Nanobody variants against the anti-sigma F factor antagonist

The target is the anti-sigma F factor antagonist from unclassified Eubacteriales, and the binder is a nanobody. Residues are numbered sequentially along each chain as shown.

Target sequence: MKLVYKCIGKNMVVKFIGEIDHHQSKTVREEIDSVIYNDNIKNIIFDFSNVDFMDSSGIGMILGRYKKVEDKDGKIFLVNVRGNLDDIFKISGLYSVAQKYNTVSEALEVV

Starting nanobody, the first reference: EVQLQASGGGLVQAGGSLRLSCAASRSLSDFAAVGWYRQAPGKQRELVASIFEDIANLYPDSVKGRFAISRDNAENTVYLQMNSLKPEDTAVYYCNTLTRSGRVFWGQGTQVTVSS

Predicted structure:
């Protein structure tokens, strides 16, 4: 699994390539956290266009980033969420703290 | 596989309180999330509360501040404390679990009816 990102102002767009499991979630957390701190990121847009499966450690990674940006009124956006992944996000309660959009462009319009 | 047994529903006046229980047939630590959903007649099932691991308790805005989810790992039981109940909280309440691989297990529902 690889993490590709870019920053647009205080917004970080994160794209995952491959599957997210608990072995990789620590490295992903550390990399995203470094960017949040160094670039003063407020909002994070997670792009799942290349993700069909994510175990619970991936959901924990997203929730942890929500808590990091919550204090500065930052938002988490989840885009390109498909099929079974959408069901898991609903059941976990993730959508109570993160906003679902169809595309990165749509999420960027509301930041 | 897990069996989930929800209980504690009933009739309560508006402004009152009720506590739901959900007993699991195996350790709650086996699951990534445990939660409560509800379904009113003619509506879709909606989240009420979720405990995601030791990371977060999650609530929709409609119940935030009024409802509290908790668990007792020694008893393998999830609770939902519902305070300041309103008629619009009337629904069948379901508990569920989510495994780390993404499987979902549902309990049977328990009816909560809030009279005005």
């Amino acid at each position: 699994m690889k993490l590709v990102y870019k920053c647009i102002g205080k917004n970080m767009v994160v794209k995952f390539i491959g599957e997210i499991d608990h072995h990789q979630s620590k490295t992903v957390r550390e990399e995203i956290d470094s960017v949040i701190y160094n670039d003063n990121i407020k909002n994070i847009i997670f792009d799942f266009s290349n993700v069909d499966f994510m175990d619970s450690s991936g959901i924990g990674m997203i929730l942890g980033r929500y808590k990091k940006v919550e204090d500065k009124d930052g938002k988490i956006f989840l885009v390109n969420v498909r099929g079974n992944l959408d069901d898991i996000f609903k059941i976990s309660g993730l959508y109570s703290v993160a906003q679902k959009y169809n595309t990165v462009s749509e999420a960027l319009e509301v930041v | 596989e897990v069996q989930l047994q929800a209980s504690g529903g009933g009739l309560v006046q508006a402004g009152g309180s009720l506590r739901l229980s959900c007993a699991a047939s195996r350790s709650l630590s086996d699951f990534a999330a445990v939660g409560w959903y509800r379904q009113a007649p003619g509506k879709q099932r909606e989240l009420v509360a979720s405990i995601f691991e030791d990371i977060a308790n999650l609530y929709p805005d409609s119940v935030k501040g009024r409802f509290a989810i908790s668990r007792d790992n020694a008893e393998n039981t999830v609770y939902l404390q519902m305070n300041s109940l309103k008629p619009e909280d009337t629904a069948v309440y379901y508990c569920n679990t989510l495994t780390r691989s993404g499987r979902v297990f549902w309990g049977q529902g328990t009816q909560v009816t809030v009279s005005s």

Every structure and every verdict on binding here is computed; no binding has been measured.

1. This variant carries F52T + Y59N in CDR2 and S101A + G102Y in CDR3. Per the model, binding moves sharply downward relative to the reference. In the starting design, F52 packs against the target's S56, I59, G60, L63 and S92, while Y59, S101 and G102 only graze S96, F53 and I88. With all four mutations, the model finds no placement it trusts. Threonine is smaller and more polar than phenylalanine, which probably costs apolar packing, but the other three mutations may share the blame.

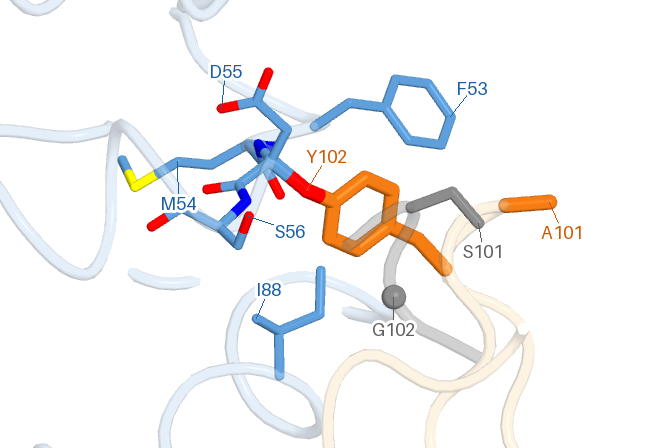
Close-up of G102Y and S101A, with the old side chains gray, the new ones orange and the target's F53, M54, D55, S56 and I88 blue. Only one of the repeated predictions is pictured each time, with dashes for its possible hydrogen bonds; a bond that most other predictions lack is treated as absent in the text.

2. Here S101F + G102V change two neighbors in CDR3. The binding outlook is predicted to be positive, and this variant becomes the reference. V102 now packs on the target's D55, I59 and I88, where G102 had only brushed I88; F101 makes no lasting contact. The backbone of R100 gains an H-bond to S56. In exchange, Y37 no longer packs on I91, the S50 side chain loses its H-bond to the backbone of S92, and F52 lets go of S92. A plausible reason for the gain is that valine brings an apolar side chain where glycine has none.

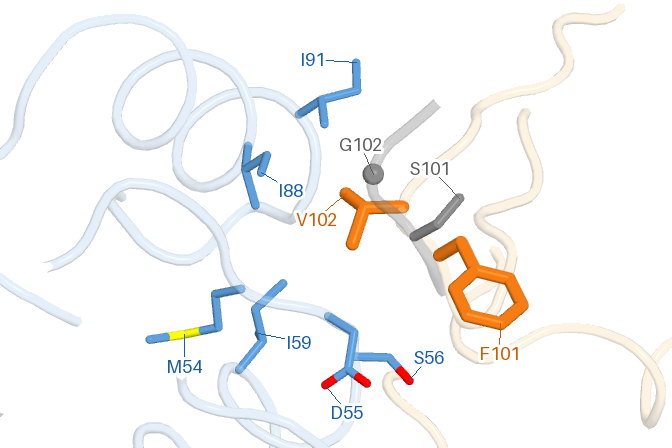
Close-up of G102V and S101F, with the target's M54, D55, S56, I59, I88 and I91.

3. L98N is a single mutation in CDR3. The change is predicted to hurt binding badly, so the reference stands. L98 packs on the target's S92, and with N98 the model cannot settle the complex. Asparagine is polar where leucine is greasy, so the likely cost is lost apolar packing.

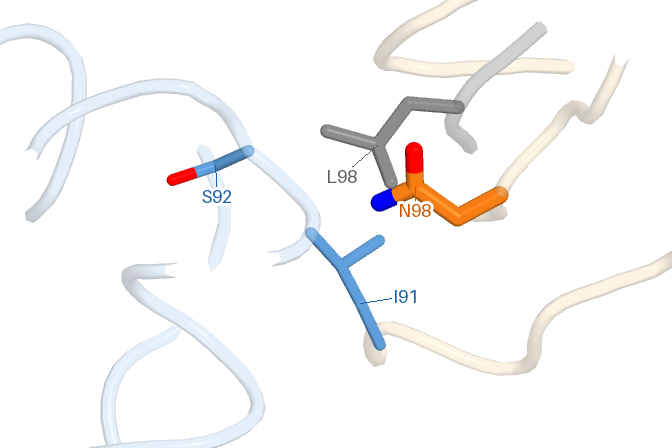
Close-up of L98N, with the target's I91 and S92.

4. F52W + R100W place a tryptophan in CDR2 and another in CDR3. The sequence containing both is predicted to bind the target much more loosely, and it is set aside. F52 packs on S56, I59, G60 and L63. R100 holds S56 through its own backbone, so its side chain is not what makes those H-bonds. No reliable placement emerges for the variant. Tryptophan is bulkier than either residue it replaces, and crowding is a reasonable guess, though the two positions cannot be separated.

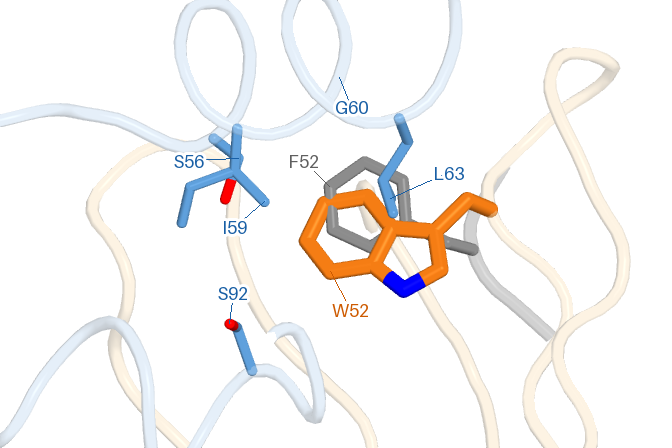
Close-up of F52W, with the target's S56, I59, G60, L63 and S92.

5. This variant combines F52S + I55S + Y59F in CDR2 with V102I in CDR3. Per the model, binding falls a long way below the reference, which is kept. F52 and I55 both pack on the target's G60 and L63, with F52 also covering S56 and I59; V102 covers D55, I59 and I88. The modelled complex loses its definition. Two small, polar serines in place of two apolar side chains probably matter, but the variant does not isolate them from Y59F or V102I.

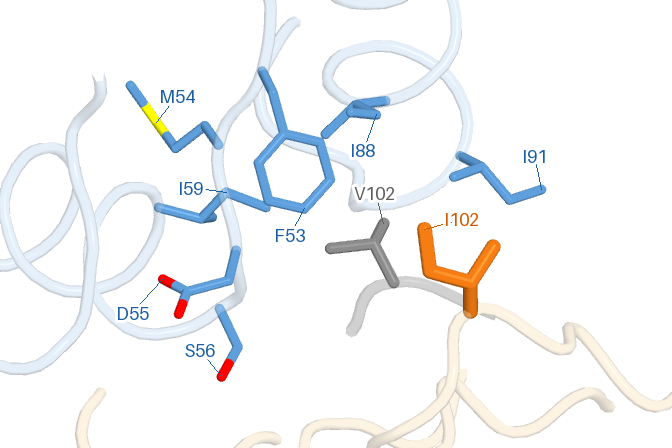
Close-up of V102I, with the variant laid onto the earlier design's pose and the target's F53, M54, D55, S56, I59, I88 and I91 drawn.

6. V104I is a single, conservative mutation in CDR3. The binding outlook is predicted to be neutral, and the reference is unchanged. Both V104 and I104 pack on the target's I91. The two side chains are alike in character, and the extra carbon of isoleucine seems to buy nothing.

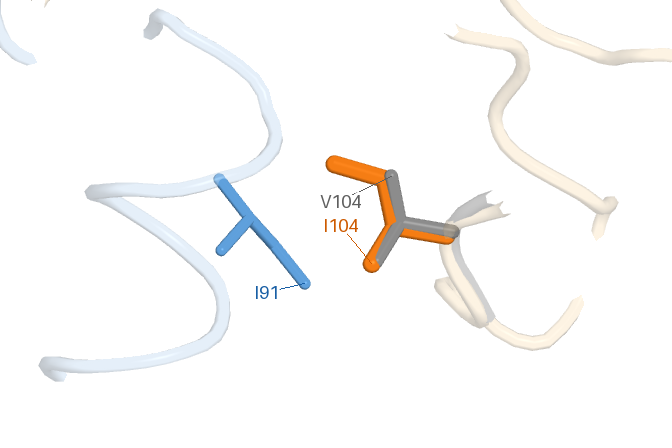
Close-up of V104I, with the target's I91.

7. F52L + L58F + Y59M in CDR2 join V102T in CDR3. Together these changes are predicted to hurt binding severely, so the reference remains. L58 packs on the target's L63 and V97, alongside the F52 and V102 contacts already described. None of these can be placed with any assurance in the variant. Most of the new side chains are still apolar, so lost greasiness alone is a poor explanation; altered size and shape may contribute, and no single mutation can be blamed.

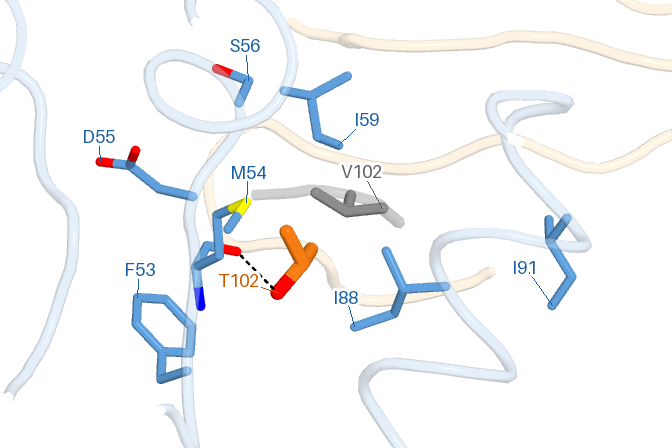
Close-up of V102T, with the target's F53, M54, D55, S56, I59, I88 and I91.

8. L58A tests one CDR2 position alone. The sequence containing it is predicted to bind the target far more loosely, and the reference holds. L58 reaches the target's L63 and V97; with A58 the model gives no dependable complex. Alanine is apolar too, but much smaller, so the likely problem is too little side chain to fill the contact.

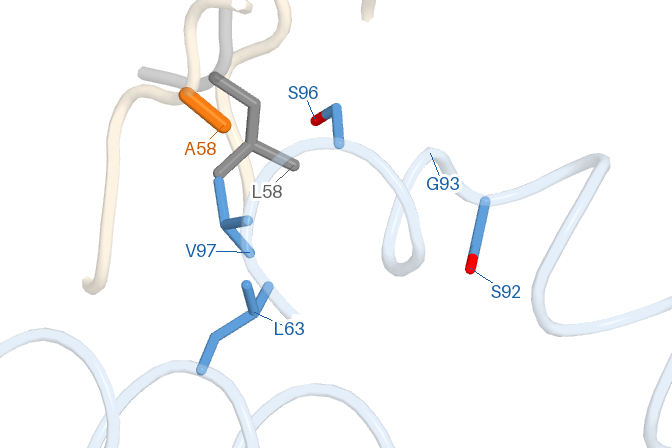
Close-up of L58A, with the target's L63, S92, G93, S96 and V97.

9. A32L in CDR1 is paired with L98I in CDR3. Per the model, binding moves steeply downward, and the variant is dropped. A32 only skims the target's S56, while L98 packs on S92; neither replacement is placed reliably. Leucine is larger than alanine and might crowd its surroundings, but the contacts do not show whether A32L or L98I does the damage.

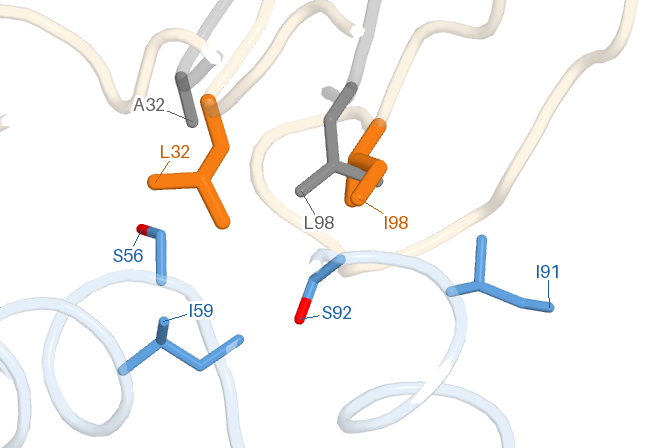
Close-up of L98I and A32L, with the target's S56, I59, I91 and S92.

10. Y59D in CDR2 is combined with R100E in CDR3. The binding outlook is predicted to be strongly negative, leaving the reference in place. E100 keeps the paired backbone H-bond with the target's S56 but loses the additional one that R100's backbone makes there. D59 has no lasting contact. Elsewhere, the Y37 side chain loses its H-bond to the backbone of I91, L47 leaves G93 and V102 leaves I59. The pair makes the binder markedly more negative, which may suit this surface poorly, but the two mutations are not separated.

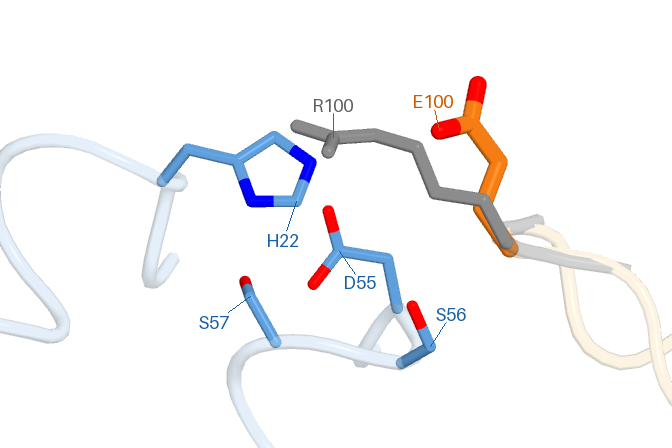
Close-up of R100E, with the target's H22, D55, S56 and S57.

11. L58S in CDR2 is joined by V102N in CDR3. The pair is predicted to hurt binding heavily, and the reference stays. L58 packs on the target's L63 and V97, and V102 on D55, I59 and I88; with both replaced, no trustworthy complex appears. Two polar side chains take over from two apolar ones, a likely reason for the loss, although their shares are unknown.

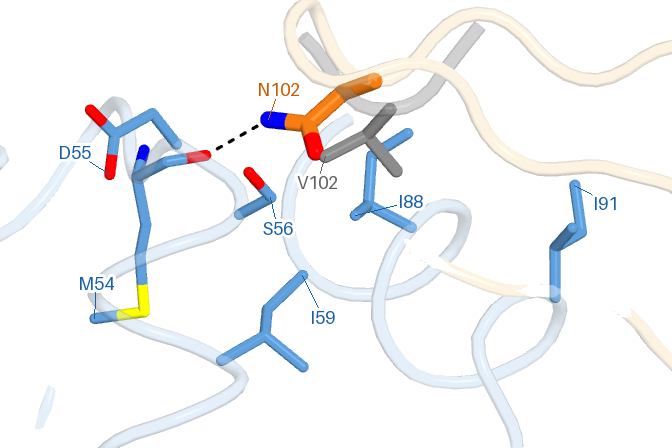
Close-up of V102N, with the target's M54, D55, S56, I59, I88 and I91.

12. This variant has F52M + I55A + Y59N in CDR2 and R100H in CDR3. It is predicted to bind the target much more loosely than the reference, which is retained. The F52 and I55 packing over the target's G60 and L63 is no longer modelled with confidence, nor are the R100 backbone H-bonds to S56. Alanine is smaller than isoleucine and methionine lacks an aromatic ring, so poorer packing is a fair inference, with the cause spread over four mutations.

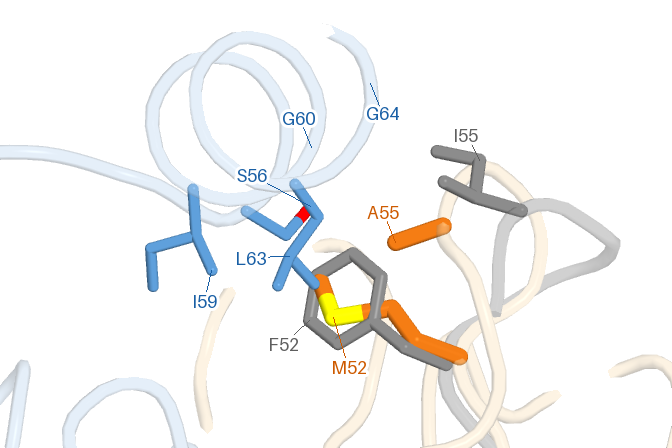
Close-up of F52M and I55A, with the variant laid onto the earlier design's pose and the target's S56, I59, G60, L63 and G64 drawn.

13. F52H changes the CDR2 phenylalanine alone. Per the model, binding moves downward, plainly though not drastically, and the reference is kept. H52 still packs on the target's L63, adds S92, and its side chain H-bonds to the S92 backbone. It gives up S56, I59 and G60, and L47 loses G93. Histidine is aromatic but more polar, so the new H-bond probably fails to repay the lost apolar packing.

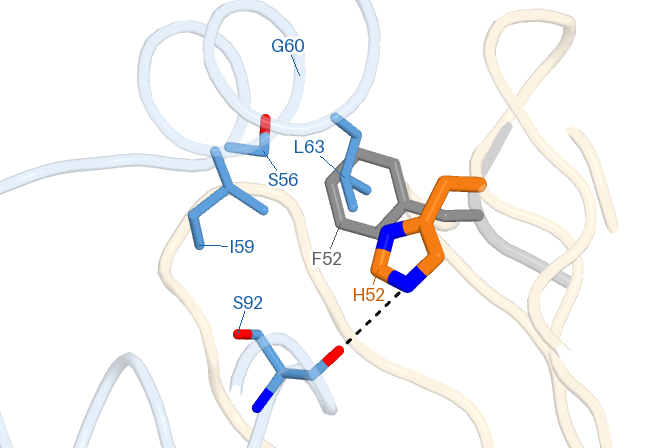
Close-up of F52H, with the target's S56, I59, G60, L63 and S92.

14. V104P puts a proline in CDR3. The binding outlook is predicted to be positive, and this variant becomes the reference. P104 packs on the target's I91 just as V104 did, while V102 loses I59, so the contacts do not explain the gain. Proline is rigid, and a steadier loop is one possible reason.

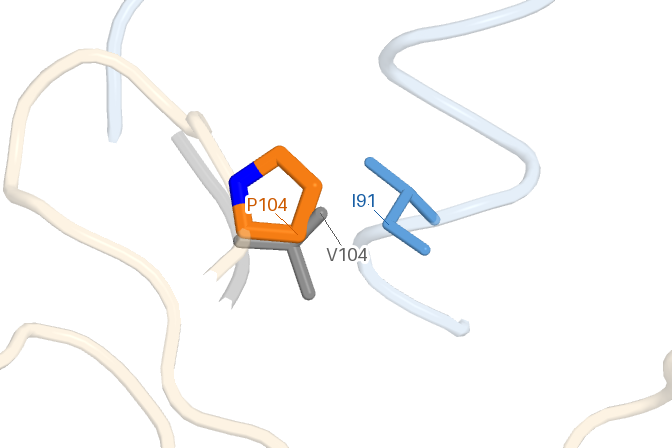
Close-up of V104P, with the target's I91.

15. F101S returns one CDR3 position to its original serine. The change is predicted to be neutral for binding, and the reference does not move. Both F101 and S101 merely graze the target's F53 and D55. With so little contact, the side chain here probably has little to contribute, which makes V102 the likelier source of the earlier gain from S101F + G102V.

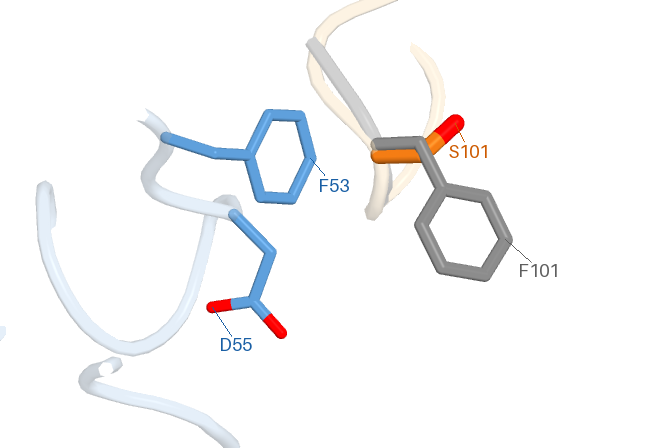
Close-up of F101S, with the target's F53 and D55.

16. L58K introduces a lysine in CDR2. The sequence containing it is predicted to bind the target far more loosely, so the reference stands. L58 now packs on the target's L63, G93 and V97, and K58 leaves the model without a convincing complex. A charged side chain is likely a poor match for this largely apolar contact.

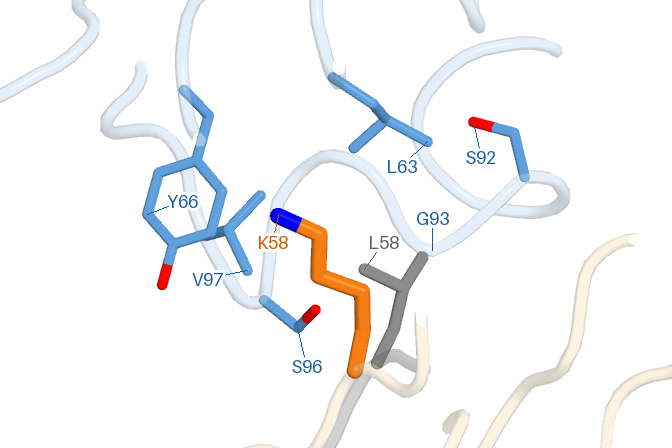
Close-up of L58K, with the variant laid onto the earlier design's pose and the target's L63, Y66, S92, G93, S96 and V97 drawn.

17. I55V + A56G + L58I in CDR2 are combined with F101S in CDR3. Per the model, binding moves upward, and this variant becomes the reference. V55 keeps the target's G60 and L63 and adds a backbone H-bond to K67, which G56 also brushes. I58 holds L63 but trades G93 and V97 for Y66 and K67. Y37 gains packing on G93 and a side-chain H-bond to the S92 backbone, and the L47 backbone bonds to S96; W106 loses I91. Glycine's flexibility may help CDR2 settle, but the credit is shared. F101S was neutral alone, so it is a less likely source.

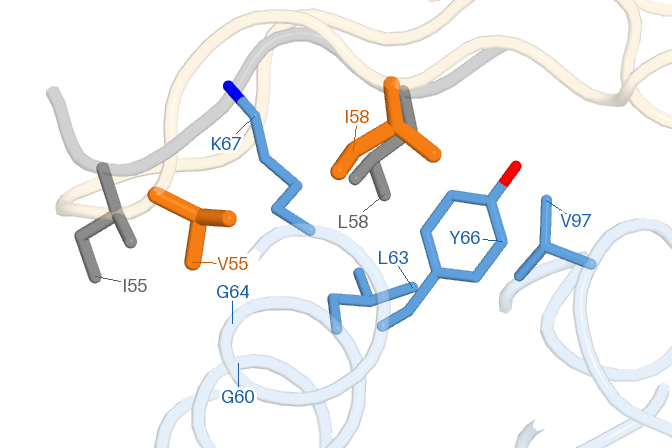
Close-up of L58I and I55V, with the old binder laid onto the new pose and the target's G60, L63, G64, Y66, K67 and V97 drawn.

The last variant is the overall best, with a predicted improvement over the start that is large. It differs from the start by I55V, A56G, L58I, G102V and V104P.

Final nanobody: EVQLQASGGGLVQAGGSLRLSCAASRSLSDFAAVGWYRQAPGKQRELVASIFEDVGNIYPDSVKGRFAISRDNAENTVYLQMNSLKPEDTAVYYCNTLTRSVRPFWGQGTQVTVSS

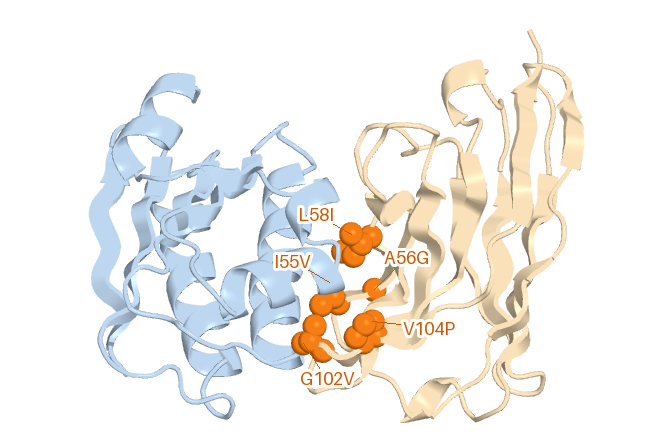
The whole final complex, with the target pale blue, the binder pale orange and the side chains that differ from the start shown as orange spheres.

What this target wants, as far as the predictions go, is an apolar CDR2 and CDR3 set against its I59, G60, L63, I88 and I91. Position 52 favors phenylalanine: histidine alone is worse, and every other replacement fails in company. Position 58 needs a mid-sized aliphatic side chain, leucine or isoleucine; alanine and lysine each fail alone. Position 55 looks suited to isoleucine or valine, while serine and alanine appear only in failed combinations.

In CDR3, L98 is best kept, since asparagine fails alone and isoleucine fails alongside A32L. Valine is the favored choice at 102, although its gain arrived with S101F, and tyrosine, isoleucine, threonine and asparagine were tried only in failing groups. Position 104 tolerates valine or isoleucine and favors proline. Position 101 seems permissive. R100 works through its backbone, yet tryptophan, glutamate and histidine there all accompany losses, so keeping arginine is the cautious choice; the same caution applies to Y59.

Around this core, the final model shows polar support that no variant tested: the Y37 side chain H-bonds to the backbone of I91, S92 and G93, D61 forms a salt bridge with K75, and K64 forms one with E70. The predictions favor preserving these while avoiding polar or charged side chains at 58 and 98, undersized ones at 58, and many simultaneous changes to the residues that carry the packing.